The binder covered a patch of a putative phosphodiesterase from Clostridium that consisted mostly of loops, with aliphatic and aromatic side chains lying among histidines and charged residues. The binder itself was an 80-residue miniprotein. Nothing was measured in the laboratory: all structures and effects on binding were computed predictions.

The target sequence was: MNKKLFLITGDTHGDLNLIRFKKAKELNPDYLIVTGDFGYIFDGGEDEEKALNEMEKFNFNILFVDGNHENFDLLNKYPITEWNGGLVQKIRNNVIRLRRGEIYTIEGKTFFTFGGAKSIDIYNRFKGINYWEEESPTSEEMQYGIENLKKVNNNVDYIITHTCASSTLKEIMKYFFDDDLSTYFEFLKHNYNIKFKTWYFGHLHYDIKINEKEVCLYKNILELK

The starting binder sequence was: RRRYRFKVPSSVDVSSPDFLSFTIFLTLEFGIDYDQDDDTLEFTPDFFSRFDRVPESAFLQFPEELREFFQDFVEFALEF

The two are predicted to dock like this:
């Protein structure tokens, strides 16, 4: 049986030259996972559509969770369908948005995914920018995640999020503010006792292994372990 | 949008926990990114609009050397 190669990386931020994806291609992967702030579904313009069409030409699956710099009005136009045991939205046949609170079984590996993050510019939220509001998870999405985790006895191989738990941030930052999502992930980690091999996230624009099991990604491309 | 780069001086200890905390603070509060490969700050001038939102006391938590480094960066960035 041929073993499938999973690669994982951080915020790609809509780079129209597709540098991260071209680098990943050199490793001949079967899957590339992006830990949020994908950035190719933001203005909906011609350059973004061209970039997505170029991604479709790669012979590997590009999977991403949403971050806090996505246009949710555009994302929400893609139909929801079932894929590998969970609900997704296919932007292209091989470019797939992984949804909040879903658990997927991909090539025999289990993934709990939960995108989103609170925008650092809170004024833009109060100016009626609707897609900013959807960046923040709802209590219904959080409860959905808990319900799905119960079905697998709170045990998955990998957790893929954009941001991380409060205690994770405290390992590297002296000064920060908690939000509903960092509190939710803290609850999953410590109160709900979720079990996992590795928790990958992004958002901080920094490549660092926080501890034995939690990895922050930005520009590095790692093999999923 | 054009991003500009500022080289972190060799006098700054980029391996220190204080530097790590400071660069993540800059990313989150100002959108100023640290490039670990080149030891540079990447920015657009738009970050100047964020000073009103960050209290001066937030900077006092960092060592004087990092605050002076940031002042040098800001003086450089004013050219753009």
């Amino acid at each position: 049986m041929n073993k499938k190669l999973f690669l994982i990386t951080g915020d790609t931020h809509g780079d129209l030259n597709l540098i991260r994806f071209k680098k990943a291609k050199e490793l001949n992967p079967d899957y590339l996972i992006v830990t949020g702030d994908f950035g190719y579904i933001f203005d909906g313009g011609e350059d973004e559509e061209k970039a997505l069409n170029e991604m479709e030409k790669f012979n590997f699956n590009i999977l991403f969770v949403d971050g806090n710099h996505e246009n949710f009005d555009l994302l929400n136009k893609y139909p929801i369908t079932e894929w590998n045991g969970g609900l997704v939205q296919k932007i292209r046949n091989n470019v797939i948005r992984l949804r909040r609170g879903e658990i997927y079984t991909i090539e025999g590996k289990t993934f709990f995914t939960f995108g989103g993050a609170k925008s650092i510019d809170i004024y833009n939220r109060f100016k009626g920018i609707n897609y900013w509001e959807e960046e923040s998870p709802t209590s219904e999405e959080m409860q959905y995640g808990i319900e799905n985790l119960k079905k697998v006895n709170n045990n998955v191989d990998y957790i893929i999020t954009h941001t991380c738990a409060s205690s994770t941030l405290k390992e590297i930052m002296k000064y920060f503010f908690d939000d509903d999502l960092s509190t939710y992930f803290e609850f999953l980690k410590h109160n709900y006792n979720i079990k996992f091999k590795t928790w990958y996230f992004g958002h901080l624009h920094y490549d660092i292994k926080i501890n034995e099991k939690e990895v922050c990604l930005y520009k590095n491309i790692l093999e999923l372990k | 949008r054009r991003r500009y780069r500022f080289k972190v001086p060799s006098s700054v200890d980029v391996s220190s926990p204080d530097f790590l905390s400071f660069t993540i603070f800059l990313t989150l509060e100002f959108g100023i990114d640290y490039d670990q490969d080149d030891d540079t700050l990447e920015f657009t001038p738009d970050f100047f609009s964020r000073f009103d939102r960050v209290p001066e006391s937030a900077f006092l938590q960092f060592p004087e050397e990092l605050r002076e480094f940031f002042q040098d960066f800001v003086e450089f960035a004013l050219e753009f």

In the starting model, the binder's first helix lay across target Ile172 to Tyr175 and His203 to Tyr206. Its second strand met target His205 and Tyr206, and its third helix rested against target Tyr175. Each mutant was made from, and compared with, the best design up to that point, termed the baseline. All mutations were in the binder.

The first mutant was I24L+F62Y. Ile24, in the first helix, had rested against target Ile172, Met173 and Leu204, while the loop residue Phe62 had no persistent partner. Predicted binding was improved, and the mutant became the baseline. Leu24 met target Ile172, Met173 and Tyr206, and Tyr62 reached target Lys174. The backbone of binder Gln61 also formed a hydrogen bond to that lysine, and binder Pro55 settled against target Tyr175. Closer engagement of this target loop may have helped, although neither mutation was tested alone.

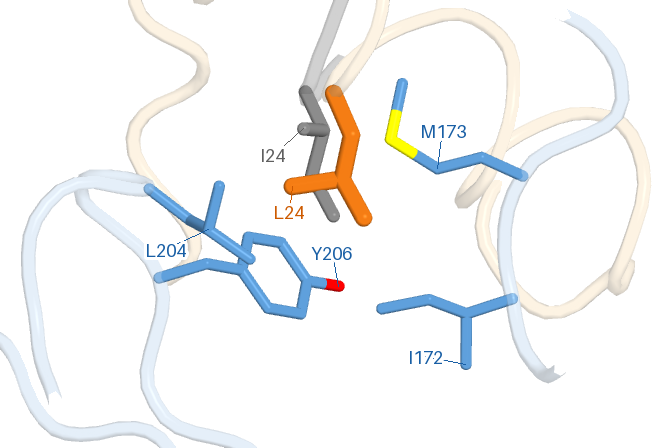
The I24L mutation, with the old side chain in gray, the new one in orange, and target Ile172, Met173, Leu204 and Tyr206 in blue. Each close-up shows one of several predicted models, with close polar atoms joined by dashes; the text goes by what most predictions agree on, which may be fewer bonds.

L28I+E29N altered neighbors in the first helix. Leu28 had contacted target Met173 and Leu204, whereas Glu29 only grazed target Tyr175 and Phe177. The pair was predicted to be deleterious and was discarded. Ile28 kept the same partners, and Asn29 made no lasting contact. These small differences did not clearly explain the result.

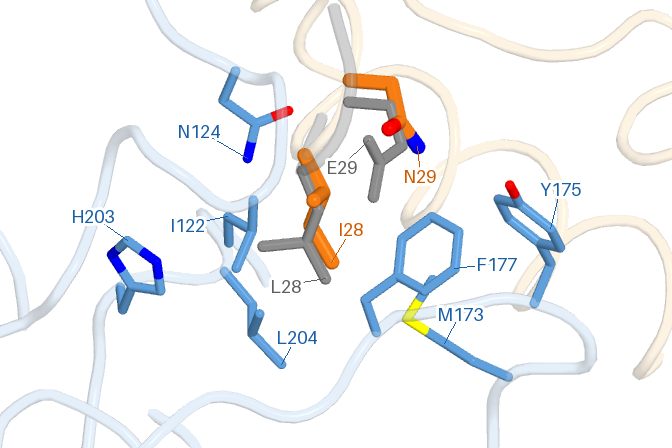
L28I+E29N beside target residues including Met173, Tyr175, Phe177 and Leu204.

In D35W+A58Y, aromatic residues replaced Asp35 of the second strand, which had brushed target Lys219, and Ala58 of the third helix, which had sat against target Tyr175. Predicted binding was greatly reduced, so the baseline stood. The binder could not be placed reliably, leaving no contacts to interpret. One or both rings may have been too large for the available space.

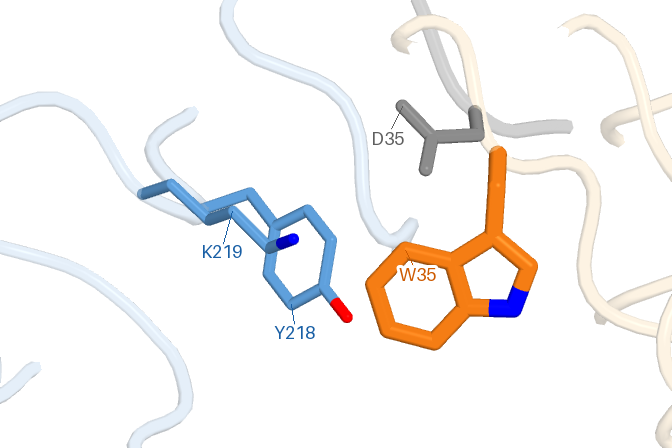
D35W shown with target Tyr218 and Lys219.

The single mutation L20I changed a first-helix residue that had touched target Ile172 and Tyr206. It was predicted to be beneficial and was carried forward. Ile20 stayed against Tyr206 but no longer met Ile172 in this model, so no added contact accounted for the gain. Isoleucine branches closer to the backbone than leucine, and that shape perhaps fitted better beside the tyrosine ring.

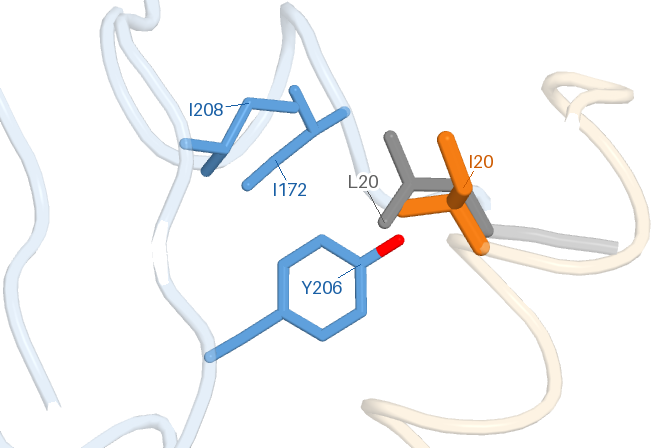
L20I near target Ile172, Tyr206 and Ile208.

L24Y+D33Q involved both the first helix and the second strand. Leu24 had nestled among target Ile172, Met173, Leu204 and Tyr206, and Asp33 had lain against target His205 and hydrogen-bonded to it. This mutant was predicted to be strongly deleterious and was set aside. No dependable bound arrangement emerged. A large ring with a hydroxyl group may have suited the hydrophobic cluster poorly, or the longer, uncharged glutamine may have failed to pair with the histidine.

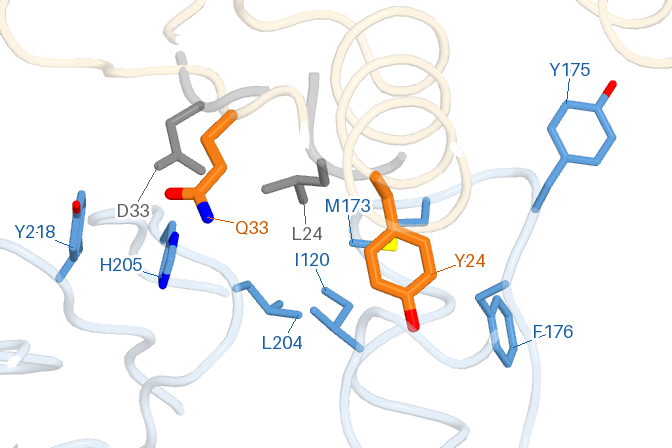
L24Y+D33Q with target residues including Met173, Tyr175, Leu204 and His205.

L24G+T27Y removed the Leu24 side chain from that same cluster and enlarged Thr27, which had leaned on target His205 from one helical turn away. A large reduction in predicted binding followed, and the baseline was retained. The position of the binder was again uncertain. Glycine offers no side chain for burial and tends to destabilize helices, while tyrosine could have crowded the histidine; either might have been responsible.

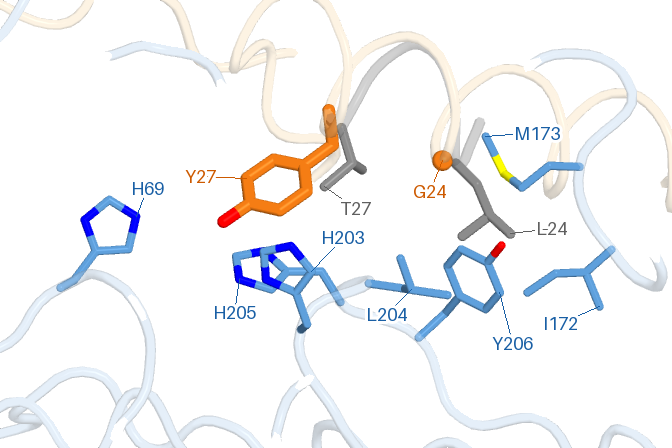
L24G+T27Y among target residues including Ile172, Met173, Leu204, His205 and Tyr206.

L24I+R53G restored isoleucine in place of Leu24 in the hydrophobic cluster and removed the side chain of Arg53, a second-helix residue in marginal contact with target Tyr123. Predicted binding was improved, making this the new baseline. Ile24 touched target Met173, Leu204 and Tyr206, and Gly53 had no stable contact. Elsewhere, binder Ser21 gained a hydrogen bond to the backbone of target Ile172, and binder Glu29 and Gln61 came to rest on target Tyr175 and Lys174, respectively, while binder Leu28 left target Met173. The binder may have shifted slightly. Since exchanges in both directions at position 24 had accompanied gains, no preference between leucine and isoleucine could be established.

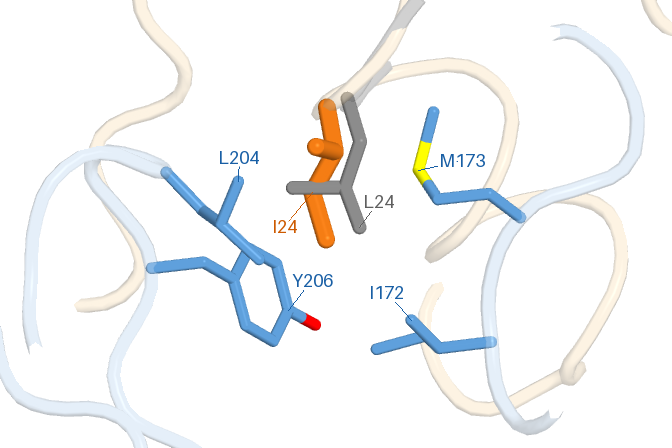
L24I surrounded by target Ile172, Met173, Leu204 and Tyr206.

V14F+Y34R changed two residues near target Tyr206: Val14, in a loop, had skimmed it, and Tyr34, in the second strand, had packed against it. The combination was predicted to be highly deleterious and was not kept. Phe14 found no steady partner, whereas Arg34 still lay against Tyr206 and added a hydrogen bond. Binder Leu28 regained target Met173, but binder Ile20 and Glu29 lost target Ile208 and Tyr175, respectively, and a salt bridge from binder Asp35 to target Lys219 disappeared. The new hydrogen bond apparently could not offset these losses or replace the pairing of aromatic rings.

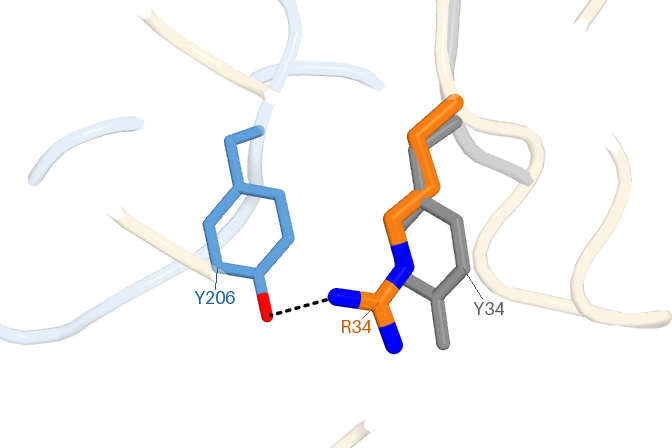
Y34R next to target Tyr206.

In I24V+L28R, both mutations fell in the first helix, where Ile24 had met target Met173, Leu204 and Tyr206, and Leu28 had met target Ile120, His203 and Leu204. Predicted binding was sharply reduced, and the mutant was dropped. Val24 preserved the contacts of isoleucine, but Arg28 touched only Met173. A charged group in a largely nonpolar site was therefore the likelier cause, though the smaller valine may have contributed.

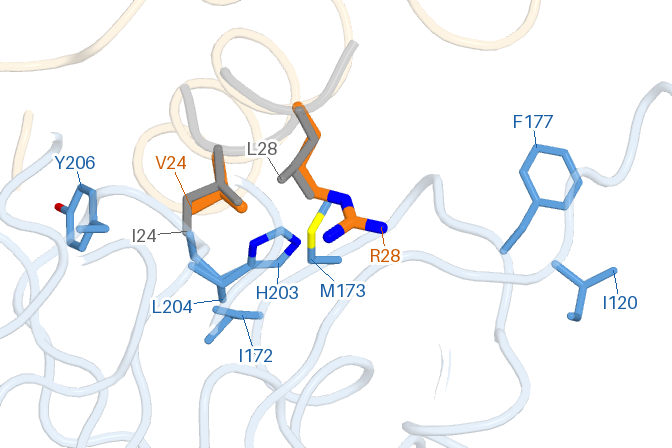
I24V+L28R with target residues including Ile120, Met173, His203, Leu204 and Tyr206.

I24M+E29F placed methionine at the cluster position held by Ile24 and phenylalanine at Glu29, which had rested on target Tyr175. Predicted binding was essentially unchanged, and the baseline remained. Met24 added target Ile172 to the existing partners, Phe29 reached target Ile120, Tyr175 and Phe177, and binder Leu28 recovered target Met173. Both hydrophobic side chains seemed to be accommodated, yet wider contact brought no predicted advantage.

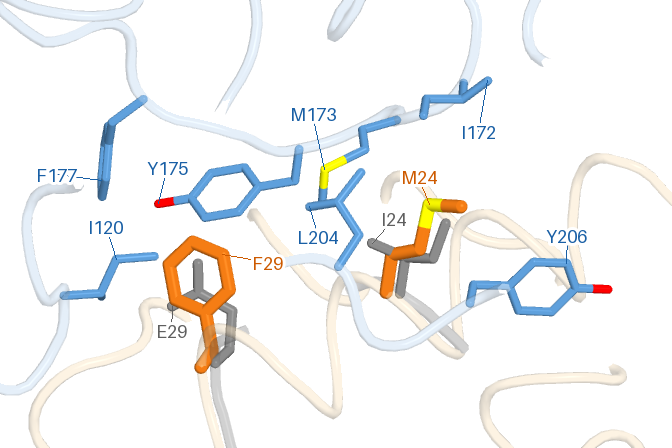
I24M+E29F against target residues including Ile120, Ile172, Met173, Tyr175 and Phe177.

P17K+T23A modified the first helix at Pro17, which had no regular target contact, and Thr23, which lightly touched target Tyr206. The pair was predicted to be beneficial and entered the baseline. Lys17 only just reached target Glu171, and Ala23 remained at the fringe of Tyr206, so direct contacts explained little. Alanine's high helix propensity or a loose attraction between lysine and glutamate could have contributed.

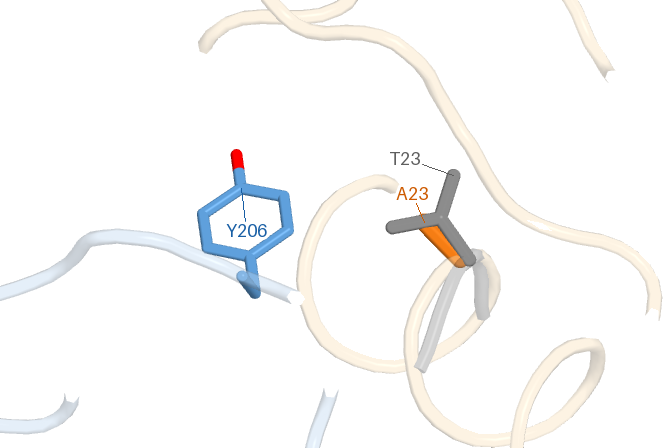
T23A alongside target Tyr206.

T27L replaced only the first-helix threonine that had abutted target His205. Predicted binding was reduced, and threonine was retained. Leu27 touched target Leu204 as well as His205, and binder Asp37 gained a salt bridge to target Lys219. However, binder Leu28 lost target Ile120 and His203, and binder Ser49 lost its hydrogen bond to target Asn124. The larger side chain probably made room for itself at the expense of other contacts.

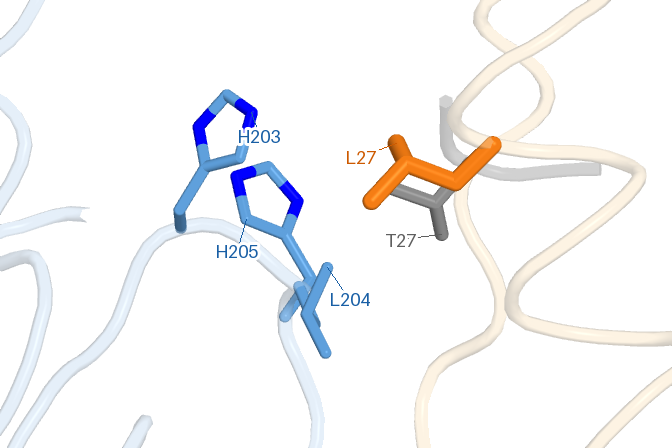
T27L beside target His203, Leu204 and His205.

V54F+A58F introduced phenylalanine at Val54, a loop residue without a consistent partner, and at Ala58, which had adjoined target Tyr175. The mutant was predicted to be deleterious and was not adopted. Phe54 remained unengaged, and Phe58 kept the contact with Tyr175. Binder Glu29 and Pro55 both lost that tyrosine, and binder Ser21 lost its hydrogen bond to target Ile172. Together with the earlier mutant containing A58Y, this suggested that a ring at position 58 displaced neighboring residues.

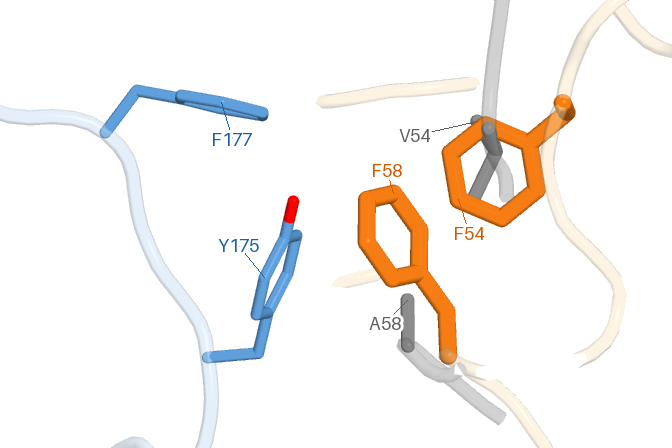
V54F+A58F near target Tyr175 and Phe177.

D33Y+D46S exchanged two aspartates: Asp33, the hydrogen-bond partner of target His205, and Asp46 of the second helix, which had grazed target Asn124. Predicted binding was greatly reduced, leaving the baseline in place. Tyr33 lay against His205 without the hydrogen bond, while Ser46 stayed marginal. Binder Leu28 lost target His203, and the bond between binder Ser49 and target Asn124 was broken. Loss of the aspartate–histidine pairing was a plausible cause, consistent with the mutant containing D33Q, although neither substitution was isolated.

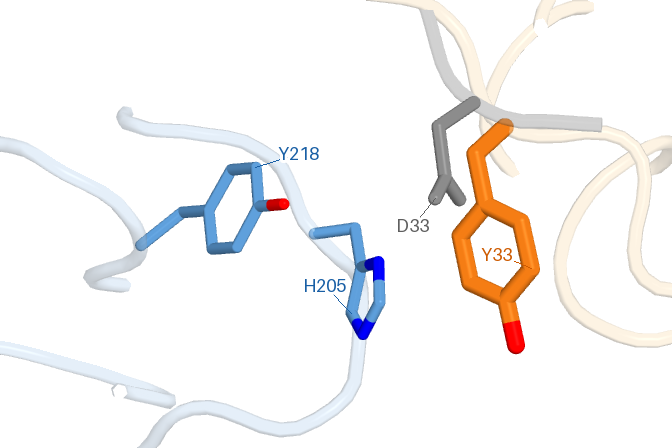
D33Y with target His205 and Tyr218.

S21F+R50H altered the first and second helices. Ser21 had hydrogen-bonded to the backbone of target Ile172 and Lys174. Arg50 had lain against target Asp121 and Tyr123, forming a salt bridge with the former and a backbone hydrogen bond with the latter. The pair was predicted to be strongly deleterious and was rejected. Phe21 touched target Glu171, Ile172 and Lys174 without hydrogen bonding, and His50 kept only glancing contacts. Binder Phe25 and Glu29 also left target Tyr175, and binder Ser49 lost its bond to target Asn124. Lost polar interactions at either site could have explained the decline.

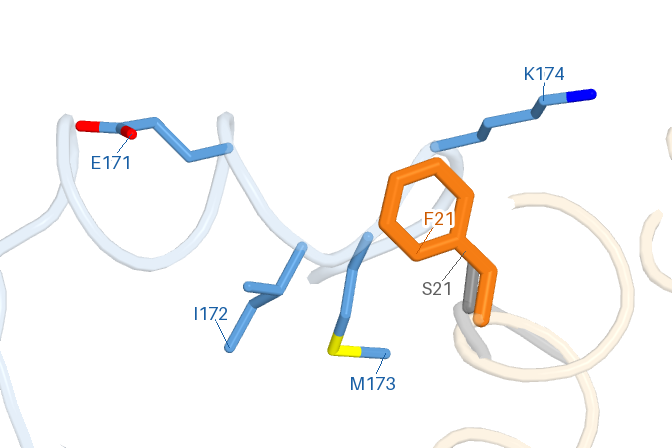
S21F beside target Glu171, Ile172, Met173 and Lys174.

The best design overall was thus P17K+L20I+T23A+R53G+F62Y, with position 24 returned to its original isoleucine. Its predicted binding was greatly improved over the starting design, and its interface was modelled with confidence.

Its sequence was: RRRYRFKVPSSVDVSSKDFISFAIFLTLEFGIDYDQDDDTLEFTPDFFSRFDGVPESAFLQYPEELREFFQDFVEFALEF

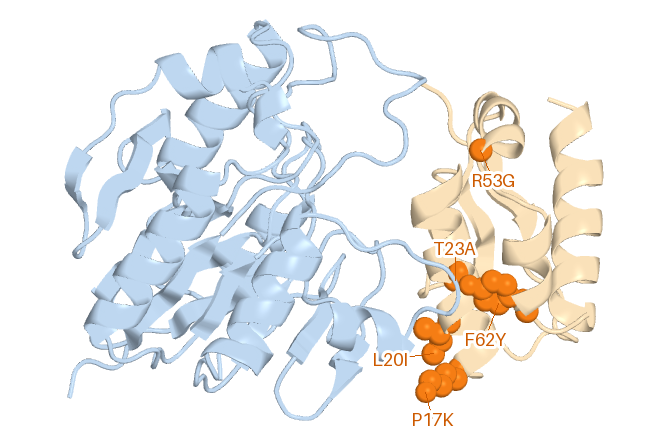
The final complex, with the target in pale blue, the binder in pale orange, and side chains differing from the start as orange spheres.

Taken together, the predictions favored a helix presenting medium-sized hydrophobic side chains, binder Ile20, Ile24 and Leu28, to the surface around target Ile172, Met173, Leu204 and Tyr206. Leucine and methionine also appeared acceptable at position 24. Around this core, binder Phe25, Tyr34 and Tyr62 supplied rings against target Tyr175, Tyr206 and Lys174, respectively, while compact residues suited positions 27 and 58. The favored polar contacts joined binder Ser21 to the target backbone, binder Asp33 to target His205, and binder Asp18, Asp35 and Arg50 to target Lys174, Lys219 and Asp121, respectively. The predictions disfavored added bulk at binder positions 21, 27 and 58, glycine or tyrosine at 24, arginine at 28 or 34, and replacement of Asp33 or Arg50. Only the preferences at positions 20 and 27 rested on single mutations; the others were inferred from paired changes and modelled contacts.